Target, a DUF4360 domain-containing protein from Micromonosporaceae: MLNALTAGAMAVSSLTAPAAPPPTTEMVIDVVKTNGTGCPPGSAEVIVSPDNKAFTVSYSKFVAQVGPETAATDVRKNCQLLLNVLVPDGYTYAVAGVDYRGYANLQKGVTATESAFYYFQGESHTTEIKHELVGYLADEWQHSDRVPVESMSFLDCDNKRYLSVNTELKVDPANADRSVTNWVAMDSIDGDLETTYHVAWKRC

Starting design, a 75-residue minibinder: MELTREELIDIVVFGAFFGEYDEAKKEEYKKLLKEEVSTEELKELVKEALNISEDDLKGHKYIKELFKKAREEFQ

Folding the sequences together gives this model.
Amino acid sequence: MLNALTAGAMAVSSLTAPAAPPPTTEMVIDVVKTNGTGCPPGSAEVIVSPDNKAFTVSYSKFVAQVGPETAATDVRKNCQLLLNVLVPDGYTYAVAGVDYRGYANLQKGVTATESAFYYFQGESHTTEIKHELVGYLADEWQHSDRVPVESMSFLDCDNKRYLSVNTELKVDPANADRSVTNWVAMDSIDGDLETTYHVAWKRC
Amino acid sequence: MELTREELIDIVVFGAFFGEYDEAKKEEYKKLLKEEVSTEELKELVKEALNISEDDLKGHKYIKELFKKAREEFQ
Repeated sequence: MLNALTAGAMAVSSLTAPAAPPPTTEMVIDVVKTNGTGCPPGSAEVIVSPDNKAFTVSYSKFVAQVGPETAATDVRKNCQLLLNVLVPDGYTYAVAGVDYRGYANLQKGVTATESAFYYFQGESHTTEIKHELVGYLADEWQHSDRVPVESMSFLDCDNKRYLSVNTELKVDPANADRSVTNWVAMDSIDGDLETTYHVAWKRC
Repeated sequence: MELTREELIDIVVFGAFFGEYDEAKKEEYKKLLKEEVSTEELKELVKEALNISEDDLKGHKYIKELFKKAREEFQ
């Protein structure tokens, strides 16, 4: 069963959930595998925040596009990262939310879509989020998702499972002026725009 | 020994949608490949798809056979 709750911005209430402060030992994340046209080998980087509250993913080649001399398949790019999230003894974690960020250059009336989901391998996927971008847009974009505390899916303390994070970018070629390149990217300029995965902690 | 165009398309779709559950997206992409991508371009895309490991092919009997053929032809 695929299960994700769309969360509005919520202050987490300590009265409704037993959460733990993050461990002081930093989690370690290894990228086990990359798959997809949006993240060729070596083009995605994962960095853990020092406070263990988040990790970020930076992409260097994740661009979907349509325009002169673009390949037909450039209209859709995707990336699956398979992450081994090594947490300190006595703890487990859940994804508490994601900030998806990027840049776009879209002429008037041209649309693009950012889609994403994640899951622990062997378990149900989150409900896929979809974020439509509509030109004219030549600027950064962001879409944020948050998981209500009561709906968080913590990794089982007794099971070690990889986290799969999955993203897709697509530019709709309909109504695009093919003499101009329309594009959407999960791209970080000088590291300023990164996808951020927020992490909640629980004691085992 | 040589893969048909339909077999090349099946390999490319499998690689582009590994981990994806939305069948409507797969069918849309398959249509794009059929209508807008040459056989020579498909061969280049197949080479990229071959980065998928043997472990990820478990349980996919038909695709596993196609990957075997493709590895013999392109690697």

The site lay mainly on target strands, combining polar residues (Asn35, Asn78, Gln80, Asn166), charges (Lys33, Arg76, Glu128, Lys130, Glu168, Lys170) and aromatic rings (Phe117, Tyr119), with Ala72 and Thr73 contributed by a helix. All interfaces were generated by a model, and the effects on binding were predicted from them rather than measured. Each variant was made from, and compared with, the best design so far, termed the template.

## Variant 1: position 17

After substitution of phenylalanine 17 to aspartate, the binder was predicted to bind far more loosely. In helix 1, Phe17 had packed against target Arg76. Although aspartate could in principle pair with arginine, the variant could not be placed reliably, suggesting that charge was no replacement for the ring.

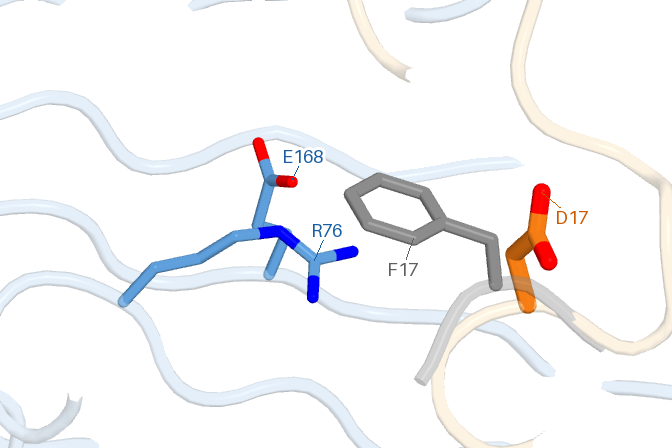
Phenylalanine 17 to aspartate, overlaid on the template's pose near target Arg76 and Glu168, with the old side chain gray, the new one orange and target residues blue. Each close-up shows one of several predicted models, with close polar atoms joined by dashes; the text counts only contacts that most of the models share.

## Variant 2: positions 20 and 25

The variant combining glutamate 20 to methionine and lysine 25 to aspartate was predicted to bind more tightly, and became the template. Loop residue Glu20 had sat near target Glu128 and Glu168; methionine instead packed against target Phe117 and Glu168, plausibly relieving repulsion. In helix 2, position 25 exchanged salt bridges with those glutamates for bridges with target Lys130 and Lys170, although its negative charge now lay near Glu168. Binder Glu28 lost its bridge to target Lys170. Neither substitution was tested alone.

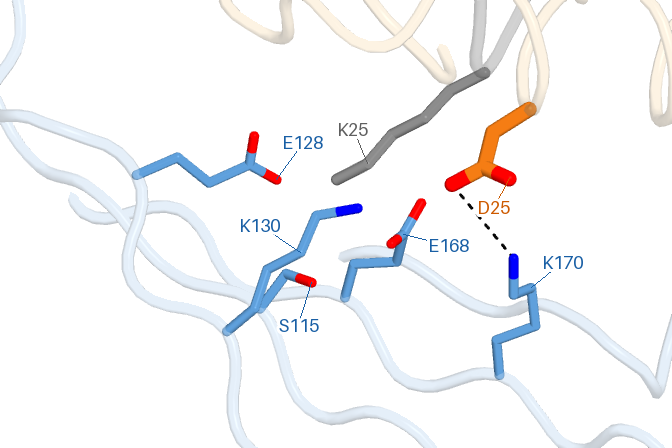
Lysine 25 to aspartate, with target Glu128, Lys130, Glu168 and Lys170.

## Variant 3: position 19

Glycine 19 to leucine gave a predicted affinity loss. This loop position traded a backbone hydrogen bond to target His125 for packing against target Gln80, Phe117 and Tyr119. Leucine may have displaced its neighbor, since binder Phe18 lost contact with Gln80. Binder Tyr29 also left target Arg76.

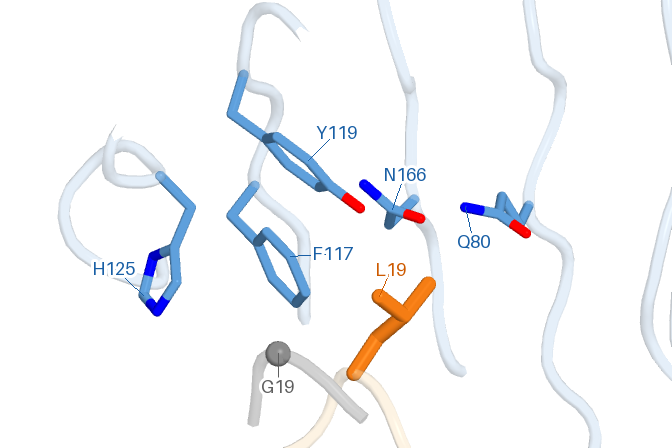
Glycine 19 to leucine, with target Gln80, Phe117, Tyr119 and His125.

## Variant 4: positions 32 and 48

After leucine 32 to valine and glutamate 48 to aspartate, much looser binding was expected. In helix 2, the shorter valine still reached target Ala72 but no longer Thr73. In helix 3, Asp48 turned a marginal contact into a hydrogen bond to the backbone of target Gly36. The binder shifted, however, losing contacts with target Gln80 and Gln121.

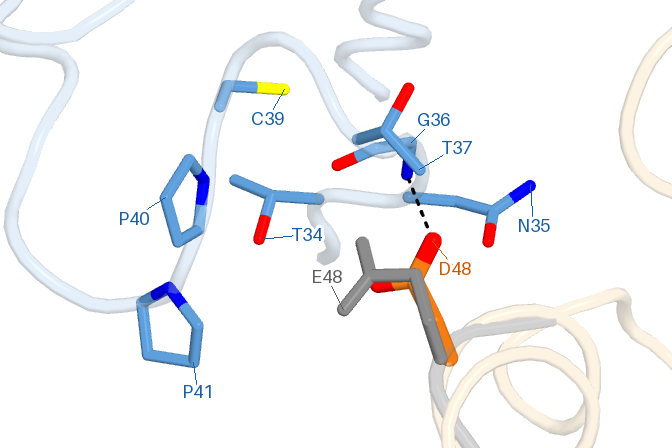
Glutamate 48 to aspartate, with target Asn35, Gly36 and Thr37.

## Variant 5: positions 15 and 18

The variant carrying glycine 15 to leucine and phenylalanine 18 to asparagine was predicted to bind far less tightly. Gly15 in helix 1 had grazed target Asn35 and Asn78, while loop residue Phe18 had rested on target Gln80. No dependable binding arrangement emerged, perhaps through crowding at 15, lost hydrophobic packing at 18, or both.

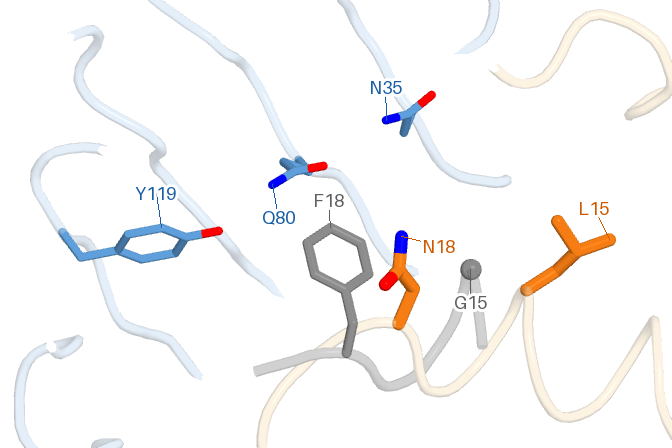
Phenylalanine 18 to asparagine and glycine 15 to leucine, with target Asn35, Gln80 and Tyr119.

## Variant 6: position 36

Glutamate 36 to isoleucine lowered the computed affinity. Glutamate in helix 2 had packed against target Ala72, which the shorter, branched isoleucine scarcely reached. Binder Asp55 also lost contact with target Gln121.

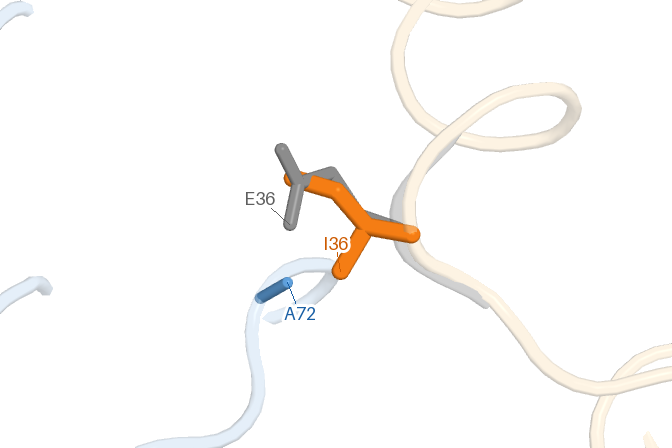
Glutamate 36 to isoleucine, with target Ala72.

## Variant 7: positions 15 and 22

After glycine 15 to glutamate and aspartate 22 to lysine, predicted binding was much weaker. Glu15 hydrogen-bonded to target Asn35, which glycine had only brushed. Loop position 22 switched its salt bridge from target Lys130 to Glu168 and packed against target Phe117. The binder moved, and its Ser53, Asp55 and Asp56 lost contacts with target Gln121 or Gln80, possibly outweighing the gains.

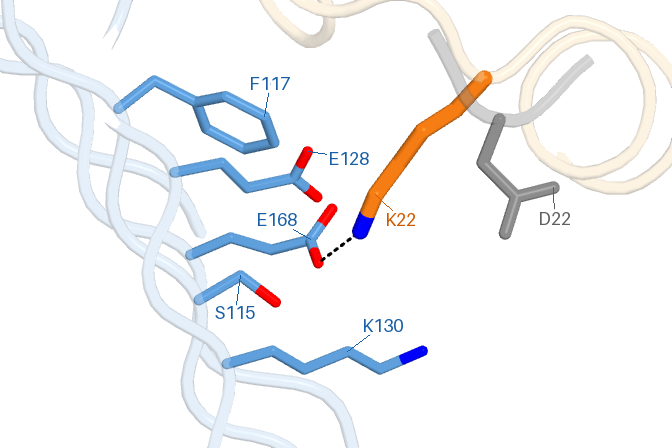
Aspartate 22 to lysine, with target Phe117, Lys130 and Glu168.

## Variant 8: positions 19 and 55

The variant with glycine 19 to histidine and aspartate 55 to leucine was predicted to bind about as tightly as the template, which was retained. His19 packed against target Tyr119 in place of glycine's backbone bond to target His125 and, unlike Leu19, left binder Phe18's contact intact. Loop residue Leu55 lay against target Gln121, as aspartate had.

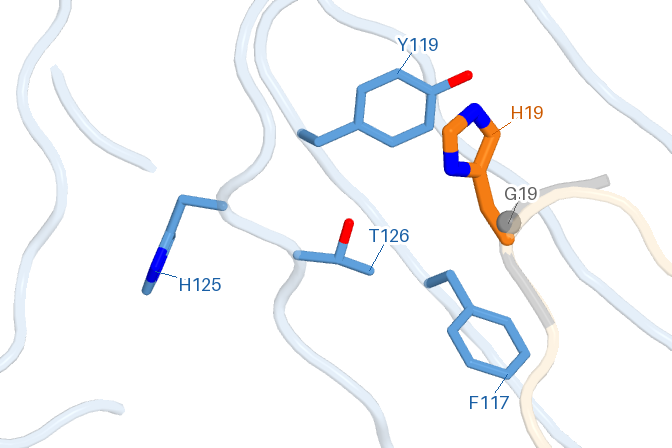
Glycine 19 to histidine, with target Tyr119 and His125.

## Variant 9: positions 32 and 52

Leucine 32 to asparagine with isoleucine 52 to threonine gave a large predicted affinity loss. Leu32 had covered target Ala72 and Thr73, and loop residue Ile52 had met target Asn35. With both made polar, the binder's placement became uncertain, suggesting that at least one of these hydrophobic contacts mattered.

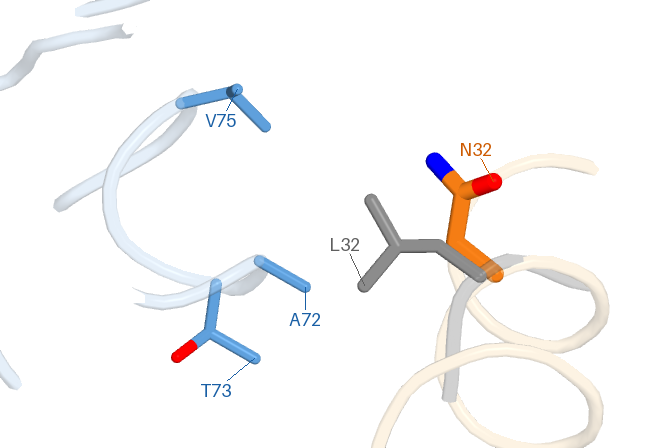
Leucine 32 to asparagine, overlaid on the template's pose near target Ala72, Thr73 and Val75.

## Variant 10: positions 29 and 45

After tyrosine 29 to tryptophan and leucine 45 to glutamate, the binder was expected to bind more loosely. Trp29 in helix 2 kept tyrosine's contacts with target Thr73 and Arg76 and added Val75. Position 45 in helix 3 still skimmed target Thr37, but no longer Thr73. These contacts did not explain the decline.

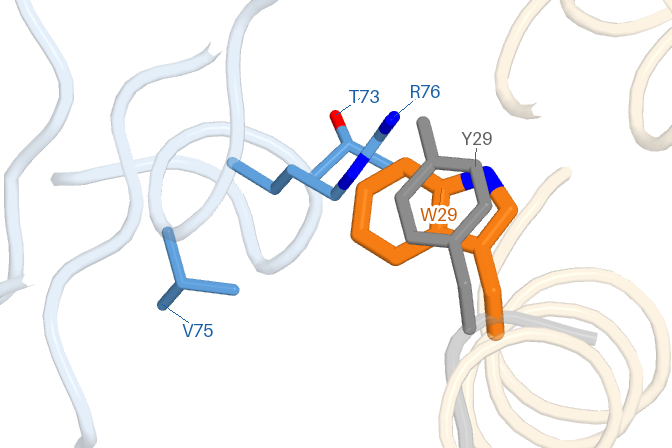
Tyrosine 29 to tryptophan, with target Thr73, Val75 and Arg76.

## Variant 11: position 52

The isoleucine 52 to glutamate variant was predicted to bind less tightly than the template. Packing against target Asn35 became a hydrogen bond, which may not have repaid the lost nonpolar contact and the cost of stripping water from a carboxylate.

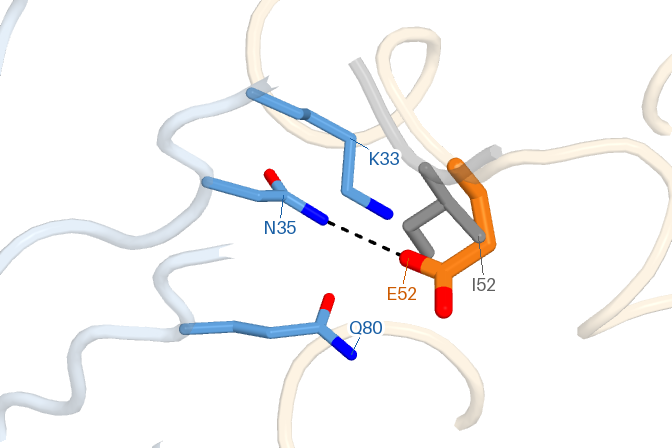
Isoleucine 52 to glutamate, with target Lys33, Asn35 and Gln80.

## Variant 12: position 16

Alanine 16 to glutamate produced a loss in modelled affinity. This helix 1 position kept its backbone hydrogen bond to target Arg76 and added a salt bridge with it, while binder Asp55 lost contact with target Gln121. The bridge apparently did not offset the costs of introducing a charge here.

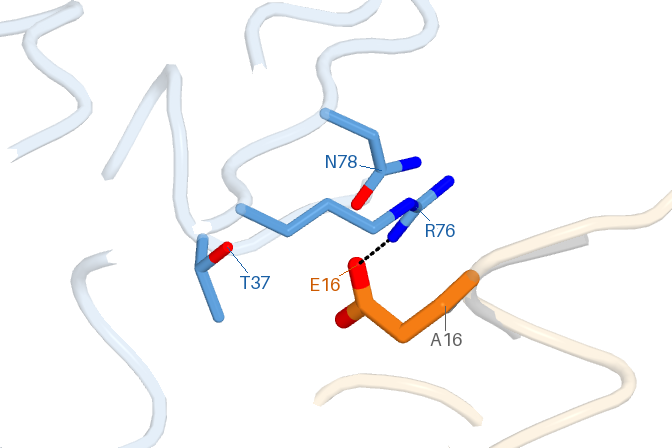
Alanine 16 to glutamate, with target Thr37, Arg76 and Asn78.

## Variant 13: position 18

After phenylalanine 18 to isoleucine, the binder was predicted to bind more tightly, and this variant became the template. Isoleucine preserved the packing against target Gln80 and added a backbone hydrogen bond to target Asn166. Binder Met20 also reached Asn166, and binder Tyr21 gained packing and a hydrogen bond with target Thr126. The smaller hydrophobic side chain may have let the loop settle closer.

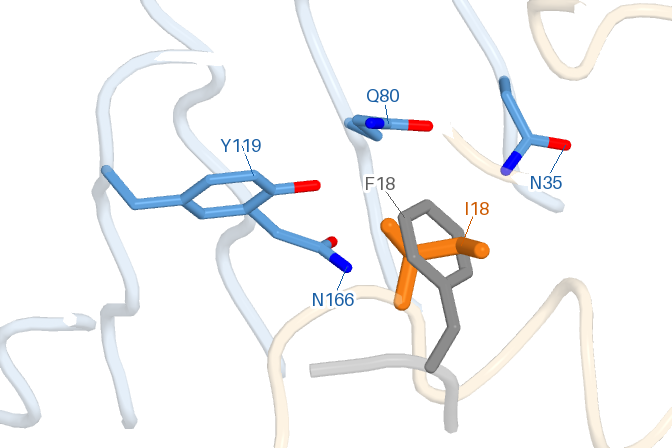
Phenylalanine 18 to isoleucine, with target Gln80, Tyr119 and Asn166.

## Variant 14: positions 16 and 53

The variant combining alanine 16 to glutamine and serine 53 to histidine was computed to bind more tightly, and both substitutions were carried forward. Gln16 kept the backbone bond to target Arg76 and added others to target Asn78 and Asn166. Its side chain, neutral unlike the earlier glutamate, hydrogen-bonded to Arg76 and packed against Asn78. Loop residue His53 stayed against target Lys33 and exchanged serine's hydrogen bond to target Gln121 for packing with target Leu82 and Tyr162. Binder Tyr21 lost its hydrogen bond to target Thr126. Either substitution, or both, could have produced the gain.

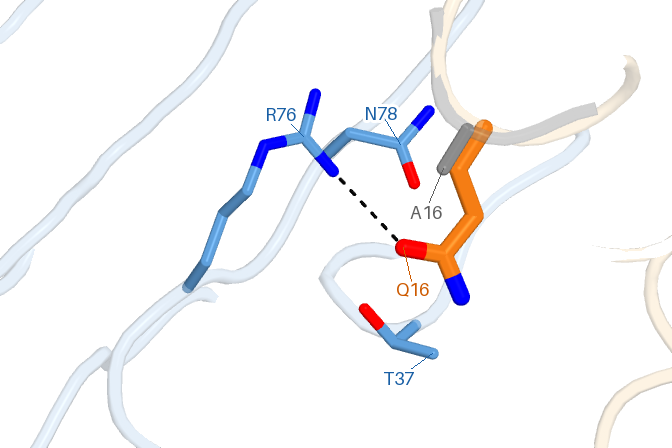
Alanine 16 to glutamine, with target Thr37, Arg76 and Asn78.

## Variant 15: positions 20 and 59

Methionine 20 to asparagine with glycine 59 to aspartate gave a steep predicted affinity loss. Asn20 hydrogen-bonded to target Tyr119, Thr126 and Asn166 but gave up methionine's packing against target Phe117 and Asn166, perhaps a poor trade. Binder Gln16 lost its bond to target Asn166, and binder His53 left target Leu82. Loop position 59 made no persistent target contact in either form, though an indirect effect remained possible.

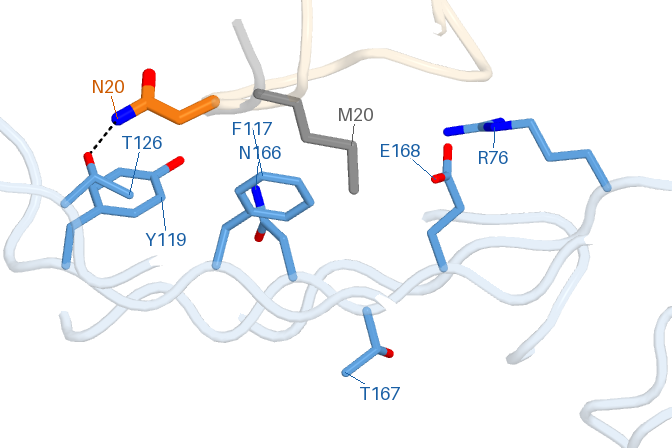
Methionine 20 to asparagine, with target Phe117, Tyr119, Thr126 and Asn166.

## Variant 16: positions 52 and 56

After isoleucine 52 to tyrosine and aspartate 56 to valine, far looser binding was predicted. Tyrosine lost isoleucine's packing against target Asn35, only brushing it and Lys33. In the same loop, valine could not supply aspartate's side-chain hydrogen bonds to target Gln80 and Gln121. Binder Gln16 also lost its bond to target Asn166.

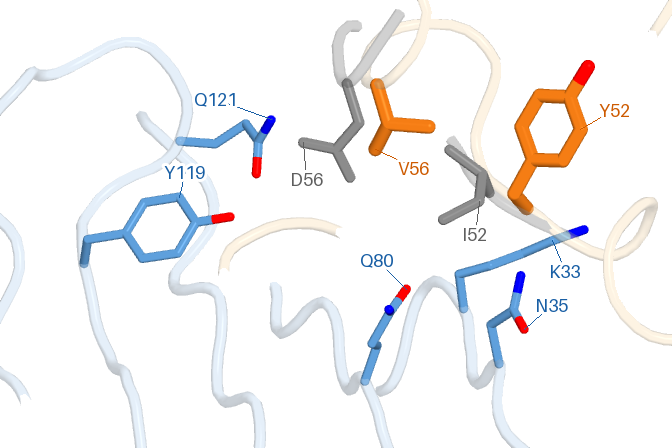
Aspartate 56 to valine and isoleucine 52 to tyrosine, with target Lys33, Asn35, Gln80 and Gln121.

## Final design and target preferences

Variant 14 was the best overall: MELTREELIDIVVFGQFIGMYDEADKEEYKKLLKEEVSTEELKELVKEALNIHEDDLKGHKYIKELFKKAREEFQ

It differed from the start by Gln16, Ile18, Met20, Asp25 and His53, and was predicted to bind far more tightly, through a confidently modelled interface.

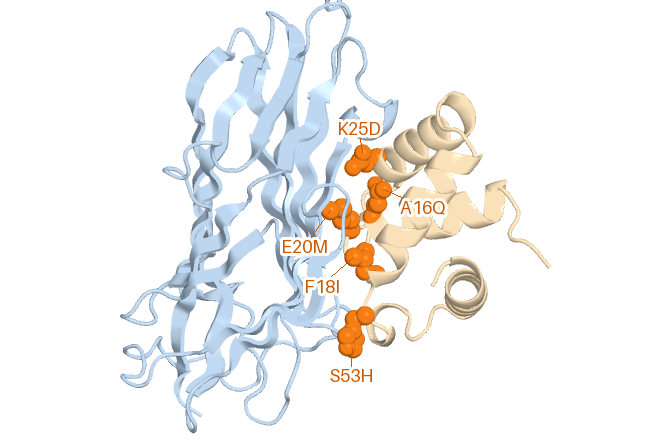
The final complex, with the target pale blue, the binder pale orange and side chains differing from the start as orange spheres.

The predictions favored a binder whose helix 1 and following loop lay against the target strands. This meant glycine at 15 by target Asn35, neutral glutamine at 16 and an aromatic ring at 17 by target Arg76, a compact hydrophobic residue at 18 on target Gln80, and methionine at 20 on target Phe117. Aspartates at binder positions 22 and 25 paired with target Lys130 and Lys170. Further support came from binder Tyr29 on target Arg76, Leu32 on target Ala72 and Thr73, Ile52 on target Asn35, His53 on target Leu82 and Tyr162, and Asp56 bonded to target Gln80 and Gln121. Several of these preferences rested only on paired substitutions.

The predictions disfavored acidic residues at binder positions 16, 17 and 52, leucine at 19 and isoleucine at 36, as well as pairs that placed asparagine at 18, 20 or 32. Overall, they favored adding hydrogen bonds while preserving hydrophobic packing, and avoiding polar contacts made at its expense.